Q: What surface does the binder cover on this target, a DUF4274 domain-containing protein from Acinetobacter?

The target sequence: MPRILKNIDQIALEKQRDVLYVLFHSSYNDIFNNEDLTLKFHYETCIARQQLIEWLEKHEIDFSECFGWSSRSGIMSMPYLGEIYLDVPFDEANPKYQLLYNHLENSDGSMKVQGIEWFYYPLEKAIENHNLNLKDDLDEDFI

The starting minibinder: SREEAIEVAEEFIYRRRILKASRRPPDGKPAYSPEHDEEFLRFLEKHEDYFSPSGIEKLLRLFFQ

Predicted starting complex, target first:
């Protein structure tokens, strides 16, 4: 099944560098919905995500959606949860990285905004994952 | 479909590896959380009929590696 959105390891291989990305989490209000009926985060209505996107656009920081792919036929898709790739080198000397760090983190390393966490993913791990042959292993077991 | 189920299982395995290797900048805690493991186990339980018992065992080994 073709993916519409790239995974982080694909992006790392294409950019040939570590990858910065953002995950979004349920707000405190989603605790009420965790009573065994629904645990779904709706990124379309996440105010923190919308505000971050507006901030990225204001500062001319390129980004793209990542991690998701669609299934046109079934309930087995891994849903897109609003994850975004930040097209900025993981480099403390980079001005856009510095701007991002100061926007997202307090001086003690905690996140400034509830519901937003950001991470870097090492290129060397993307290379390791690319060299795995899970497709053949899984197909053999399931024939 | 079975092909979709296999692709989703593969995505869970790769995604766990990505999250365990990802860190808060510049050198913080991993992105991984146990919630991802729970999602995978629910997926396997819900779609168990697509896989053999030995296939389930192999998926669990690959996932928790």
């Amino acid at each position: 099944m073709p993916r519409i959105l790239k995974n982080i390891d694909q992006i790392a291989l294409e950019k040939q560098r570590d990858v910065l990305y953002v995950l979004f989490h349920s707000s405190y209000n989603d605790i009420f919905n965790n009573e065994d009926l629904t645990l779904k985060f709706h990124y379309e209505t996440c105010i923190a995500r919308q505000q971050l996107i507006e901030w990225l656009e204001k500062h001319e920081i390129d980004f793209s959606e990542c991690f998701g792919w669609s299934s046109r036929s079934g309930i087995m898709s891994m849903p897109y949860l609003g994850e975004i790739y930040l097209d900025v080198p993981f480099d403390e000397a980079n001005p856009k990285y510095q701007l991002l760090y100061n926007h997202l983190e307090n001086s003690d390393g905690s996140m400034k905004v509830q519901g937003i966490e950001w991470f870097y993913y090492p290129l060397e791990k993307a290379i390791e994952n690319h060299n795995l042959n899970l497709k053949d292993d899984l197909d053999e077991d399931f024939i | 479909s079975r092909e979709e189920a296999i692709e989703v299982a593969e995505e869970f395995i790769y995604r766990r590896r990505i999250l365990k290797a990802s860190r808060r900048p510049p050198d913080g805690k991993p992105a991984y959380s146990p919630e991802h493991d729970e999602e995978f186990l629910r997926f396997l339980e819900k779609h168990e009929d697509y896989f053999s018992p030995s296939g389930i065992e192999k998926l669990l080994r690959l996932f928790f590696q």

A: The binder's first helix lies across target residues W69, M76 and M78 and the helical patch at L134 and L138. The following loop runs along the target strand carrying F119 and Y120. The second helix touches the target's M76, and the third its D137, L138, D141 and F142. All structures and effects here are model predictions, untested by experiment.

Mutations are always in the binder, and the partners they touch belong to the target. Each variant is compared with the template, the best design so far.

Q: What about I13K with R23K? I13 rests on L134, while R23 lies against Y120 and pairs with its backbone.

A: Predicted binding is much weaker, with no reliable placement on the target. A charge beside the nonpolar L134 may be costly, but the mutations are not separated.

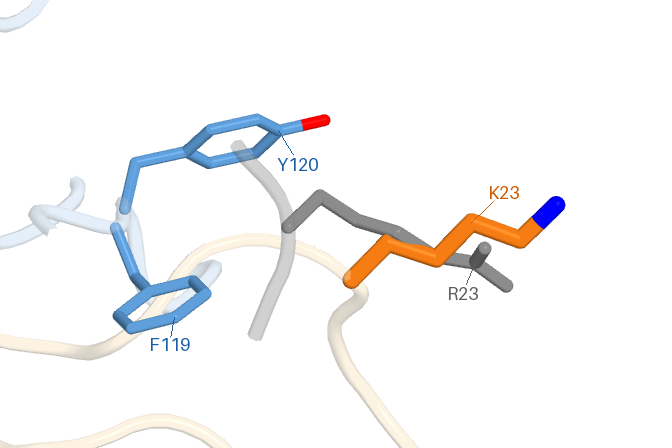
R23K near target F119 and Y120, overlaid on the template pose; close-ups show old side chains gray, new ones orange and target residues blue. In every panel, a dashed line is a polar contact in that particular model; the description keeps to bonds found in a majority of the models.

Q: And L19A alone? This first-helix leucine only grazes the target's Y21 and L23.

A: It is a far poorer predicted binder and has no dependable pose. Such light contact hardly explains that; perhaps leucine also supports the binder's own fold.

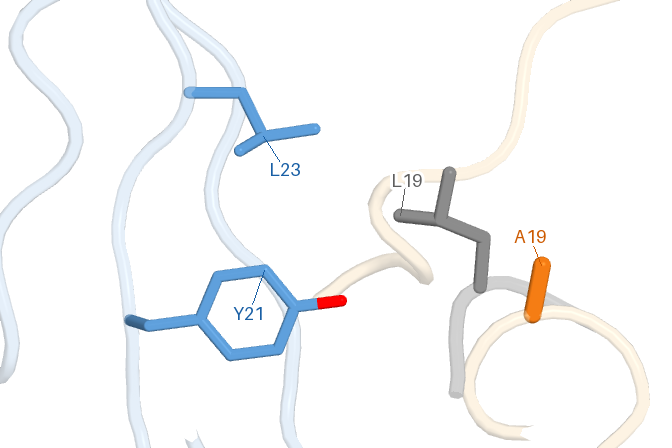
L19A on the template pose, with target Y21 and L23.

Q: Take R15K, A21P and L62Y. R15 touches F67 and M78 and forms a salt bridge with E83; A21 meets Y121 and K125; L62 meets L134 and L138.

A: They are predicted to weaken binding greatly, and the binder sits differently. K15 has no stable partner, P21 moves against L20, F90 and the W118–Y120 strand, and Y62 hydrogen-bonds to D137. Proline may disrupt the end of the first helix.

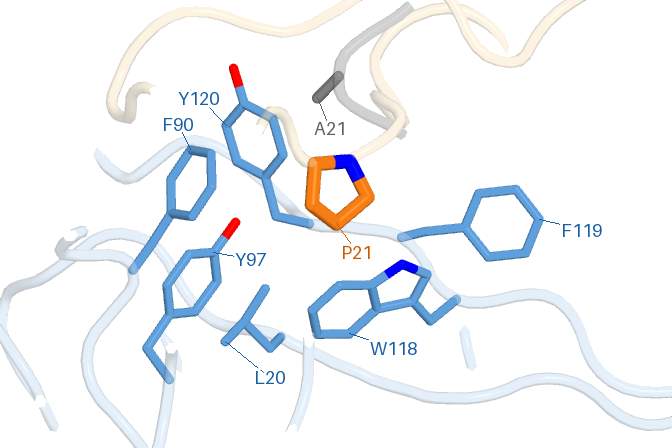
A21P with target L20, F90 and W118–Y120, the old binder overlaid on the new pose.

Q: In the loop, S22 hydrogen-bonds to target Y21, while R24 forms salt bridges with E105 and E117. What do S22G and R24Q do?

A: Predicted binding is far weaker, and no convincing complex forms. Removing both the hydroxyl and the positive charge probably loosens the loop's hold.

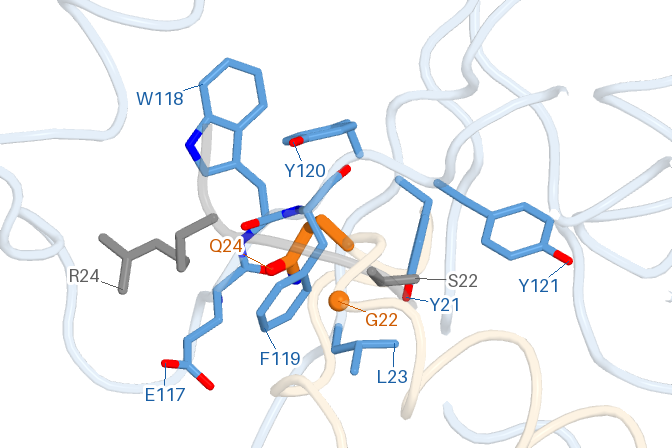
S22G and R24Q on the template pose, near target Y21, E117 and F119.

Q: What of E10M and R15F? E10 lies against L134 and L138, and R15 against F67, M78 and E83.

A: Predicted binding is about the same, so the template stays. M10 adds K135 to its partners, and F15 turns to Y28 and W69. New packing may offset the lost salt bridge.

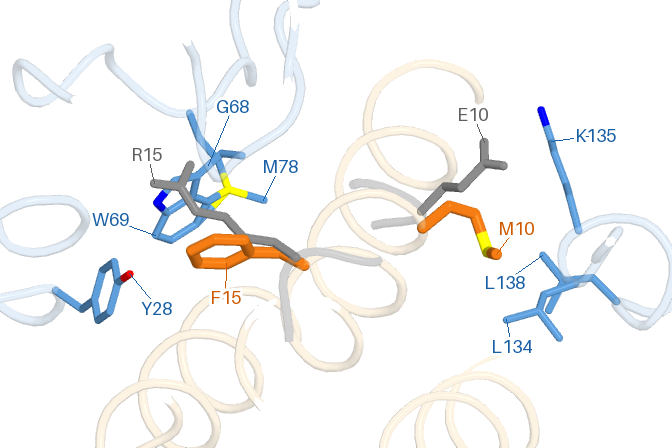
R15F and E10M with target Y28, W69, L134, K135 and L138.

Q: How about I6F, A21E and R24G? I6 touches L138 and F142, A21 touches Y121 and K125, and R24 reaches E105, E117, M111 and F119.

A: This is a poorer predicted binder. F6 keeps the same partners and E21 gains hydrogen bonds to Y121 and N129, but G24 merely brushes the strand. Losing the arginine's salt bridges and packing plausibly outweighs the gains.

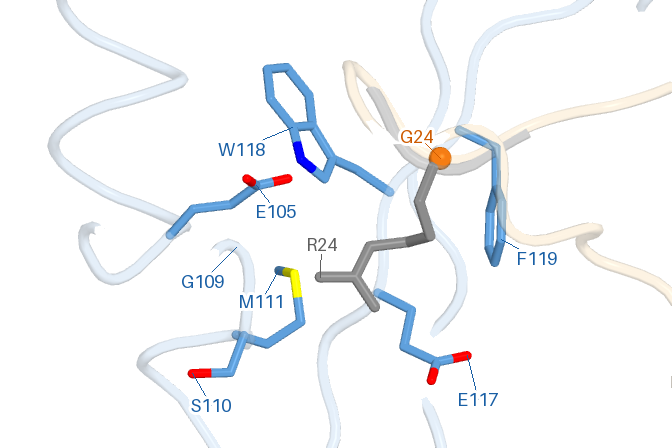
R24G with target E105, M111, E117 and F119.

Q: Consider E11L, S22D and P25A. E11 pairs with R3, hydrogen-bonds to N7 and lies on W69 and M78. S22 bonds to target Y21, and P25 rests on W118 and F119.

A: Predicted binding is much weaker, without a trustworthy pose. Helix and loop contacts change together, so the cause is unresolved.

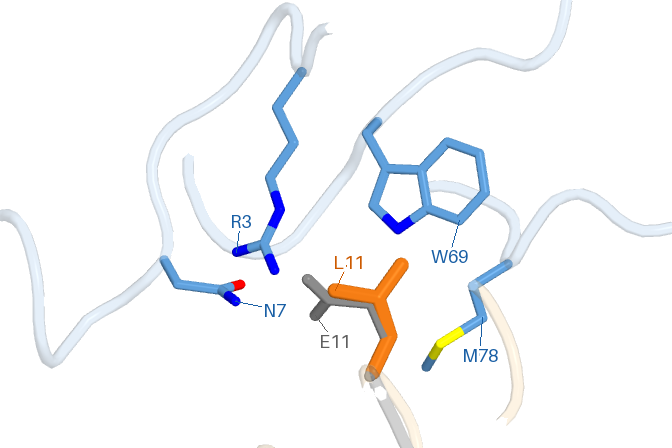
E11L on the template pose, with target R3, N7, W69 and M78.

Q: And P26V, A31D and L59M? P26 touches Y101, A31 touches F119, and L59 sits against L138 and F142.

A: They leave predicted binding essentially unchanged and are not kept. V26 meets G109, D31 brings its charge near the like-charged E117, and M59 only skims L138. R24 also loses its salt bridge to E105, which suggests that bridge is dispensable.

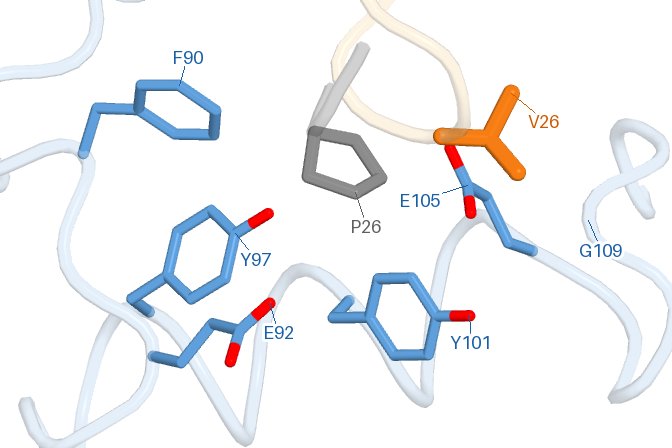
P26V with target Y101, E105 and G109.

Q: What if A21E comes with F51H? A21 sits by Y121 and K125, and F51, in a later loop, rests on F142.

A: The pair is predicted to weaken binding sharply, leaving the placement uncertain. A21E retained a pose earlier, so the more polar histidine beside F142 may contribute.

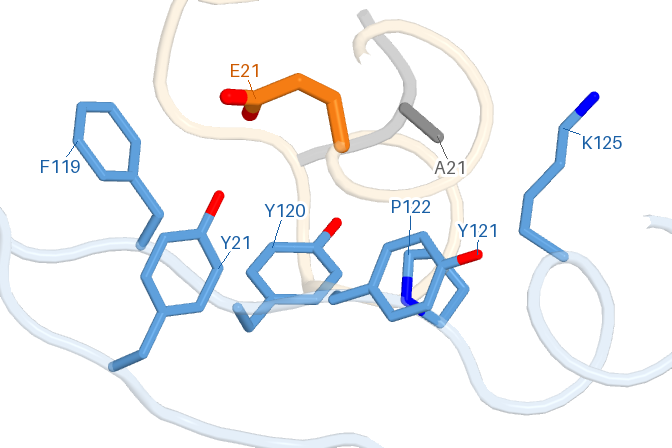
A21E on the template pose, near target Y121 and K125.

Q: What about E11Q, P25S and H47E? E11 contacts R3, N7, W69 and M78; P25 contacts W118 and F119; H47, in the second helix, contacts M76.

A: It is a much poorer predicted binder, with no settled pose. Serine and glutamate may suit those nonpolar partners badly, though no mutation is isolated.

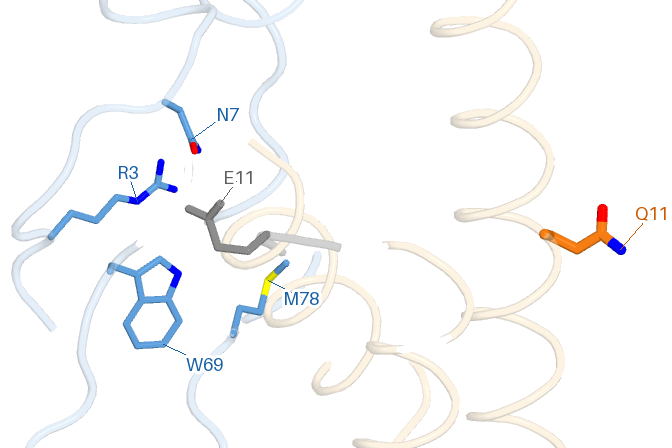
E11Q on the template pose, with target R3, N7, W69 and M78.

Q: And E11M by itself, at that same site between R3, N7, W69 and M78?

A: Predicted binding is stronger, and this becomes the template. M11 gives up the polar bonds but stays against W69 and M78. A flexible, nonpolar chain probably suits them better than a partly buried charge. Leucine and glutamine came with other mutations, so their own merits remain unclear.

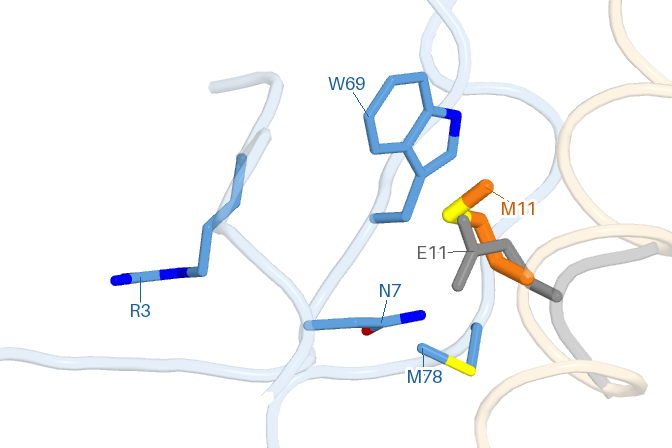
E11M with target R3, N7, W69 and M78.

Q: On this template, what do R15F and L62S do? R15 lies on F67 and M78, and L62 on L134 and L138.

A: They are predicted to weaken binding severely, and no reliable pose emerges. R15F was tolerated alongside E10M, so suspicion falls on the small, polar serine, although the background also differs.

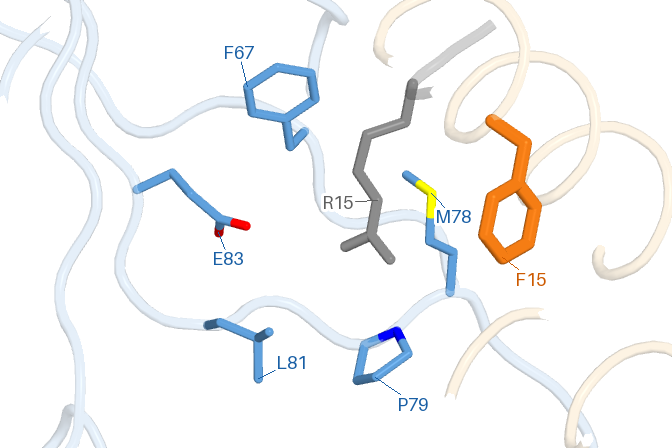
R15F on the template pose, with target F67, M78 and E83.

Q: What about I13L with R23K? I13 touches L134, and R23 pairs with the backbone of Y120.

A: Predicted binding is weaker. K23 preserves the pairing, which needs no particular side chain, whereas L13 leaves L134 and only grazes L138. Isoleucine's shape may matter, but binder K29 also loses its salt bridge to E117.

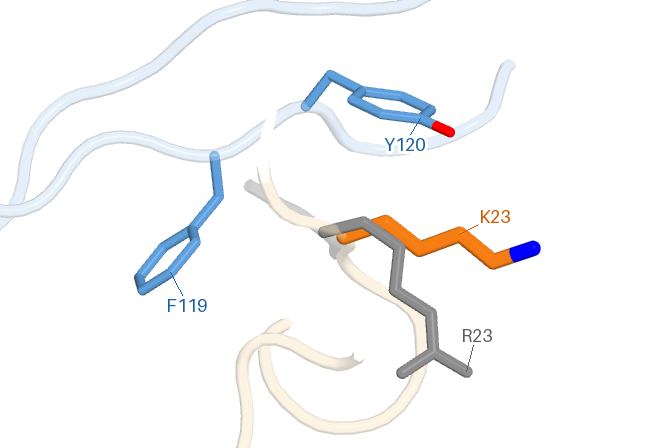
R23K with target F119 and Y120.

Q: A21G removes just the methyl group touching Y121 and K125. What happens?

A: The result is a far poorer predicted binder. G21 scarcely reaches those residues, and binder Y14 loses L134. Alanine likely both fills a small space and steadies the helix end.

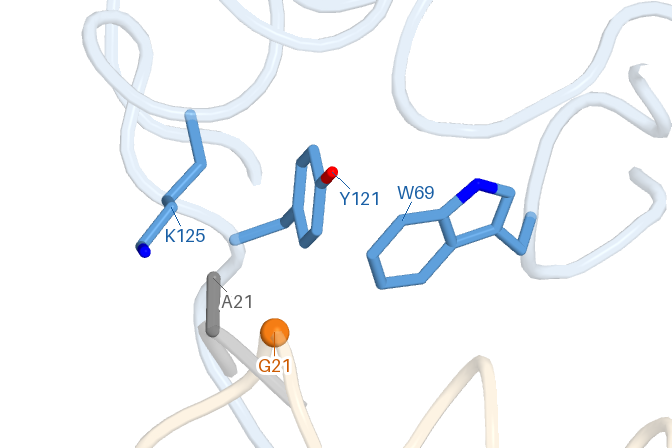
A21G with target Y121 and K125.

Q: How do Y14L and P26G fare? Y14 rests on N129 and L134, while P26 now only brushes F90, E92 and Y120.

A: Together they are predicted to strengthen binding, and both join the template. L14 makes faint contact with N7, D9 and N129. The backbone of G26 hydrogen-bonds to E105, which loses its salt bridge with R24, and binder P25 gains Y101. Glycine supplies a backbone NH that proline lacks, a plausible benefit, though either mutation could be responsible.

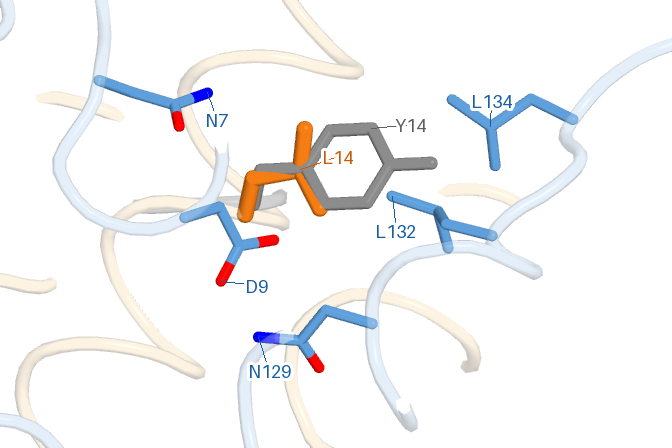
Y14L with target N7, D9, N129 and L134.

Q: Consider E4F, S22W and P25I. E4 hydrogen-bonds to R72 and S73, S22 to target Y21, and P25 nestles among F90, Y101, W118 and F119.

A: Predicted binding is far weaker, with no credible placement. Bulky rings replacing the polar side chains probably cost hydrogen bonds and crowd the interface.

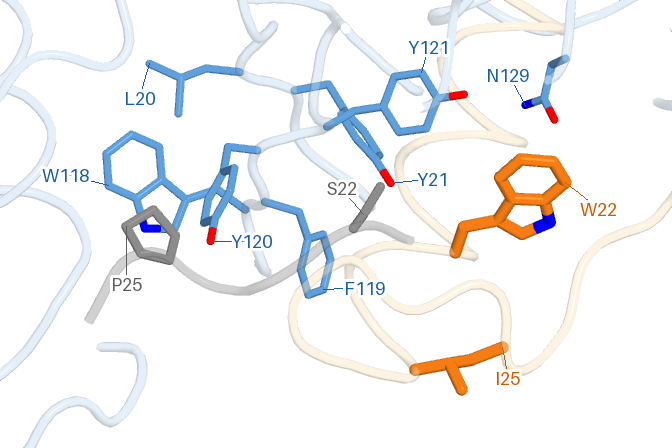
P25I and S22W on the template pose, near target Y21, W118 and F119.

Q: And P25I with Y50N and L62I? P25 occupies that aromatic cluster, Y50 touches M76, and L62 touches L134.

A: This variant is a poorer predicted binder. I25 keeps the cluster and adds a backbone hydrogen bond to W118, but N50 and I62 hardly reach the target, and binder R24 loses G109 and M111. The thinner packing may explain it.

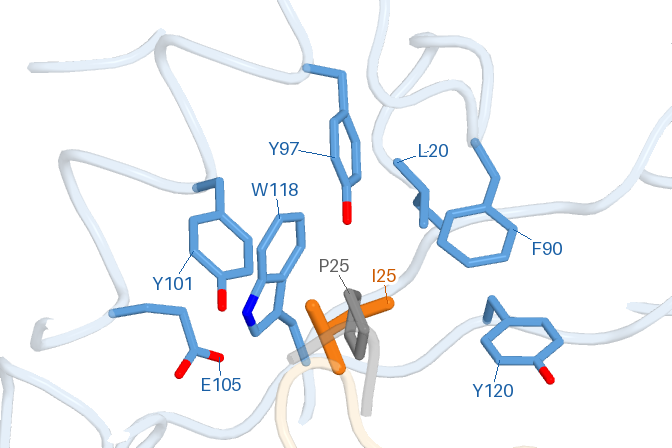
P25I with target F90, Y101, W118 and Y120.

Q: What about E35R, H36L and K46E? None of these second-helix residues has a lasting target contact.

A: They give a better predicted binder, and all enter the template. R35 hydrogen-bonds to the backbone of F41 and lies against L81, which L36 brushes; E46 still has no steady partner. Binder F12 and R15 also gain P79. The interface seems to widen, though the credit cannot be divided.

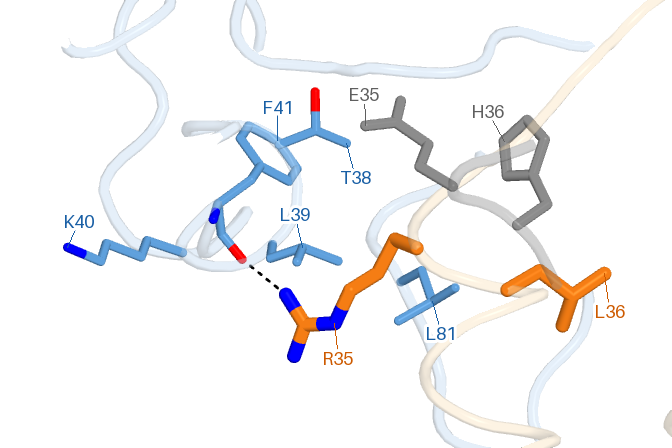
E35R and H36L with target F41 and L81, the old binder overlaid on the new pose.

Q: What do F12Y, L19A and R23K do? F12 touches M78 and P79, L19 now sits firmly on target Y21 and L23, and R23 pairs with Y120.

A: Predicted binding is weaker, so the template stands. Y12 loses P79 and A19 loses both partners, while K23 keeps the pairing. Lost nonpolar packing is a likely cause, consistent with L19A alone.

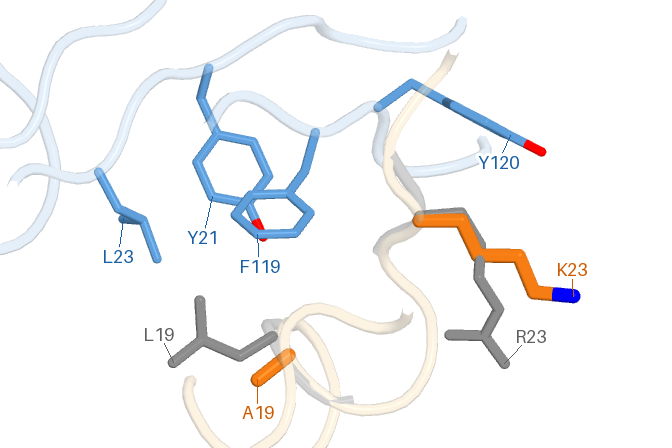
R23K and L19A with target Y21, L23, F119 and Y120.

Q: Which design is best overall?

A: The one carrying E11M, Y14L, P26G, E35R, H36L and K46E. It is a far better predicted binder than the start, with a confidently modelled interface.

Its sequence: SREEAIEVAEMFILRRRILKASRRPGDGKPAYSPRLDEEFLRFLEEHEDYFSPSGIEKLLRLFFQ

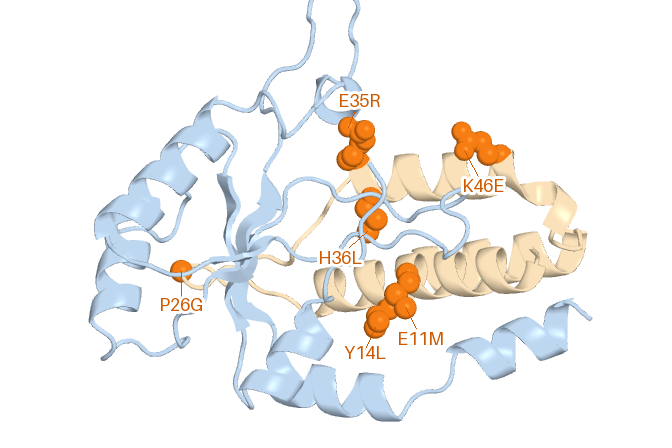
The final complex, target pale blue and binder pale orange, with side chains that differ from the start as orange spheres.

Q: What does this target want from a binder?

A: The predictions favor a largely nonpolar first helix: methionine at binder position 11 against W69 and M78, leucine at 19 against target Y21 and L23, and alanine at 21 beside Y121. Those are the positions with evidence from single mutations.

Grouped mutations suggest keeping binder F12 on M78 and P79, I13 on L134, and large nonpolar side chains at 50, 51 and 62. In the loop, the predictions favor serine at 22 for target Y21, backbone pairing from 23 to Y120, arginine at 24 for E117, and proline at 25 among the aromatics. Leucine at 14, glycine at 26 by E105 and arginine at 35 by F41 and L81 each belong to favorable combinations.

They disfavor shrinking binder position 19 or putting glycine at 21. More tentatively, they disfavor proline or glutamate at 21, bulky rings at 4 and 22, and polar replacements facing the target's M76, L134 or F142.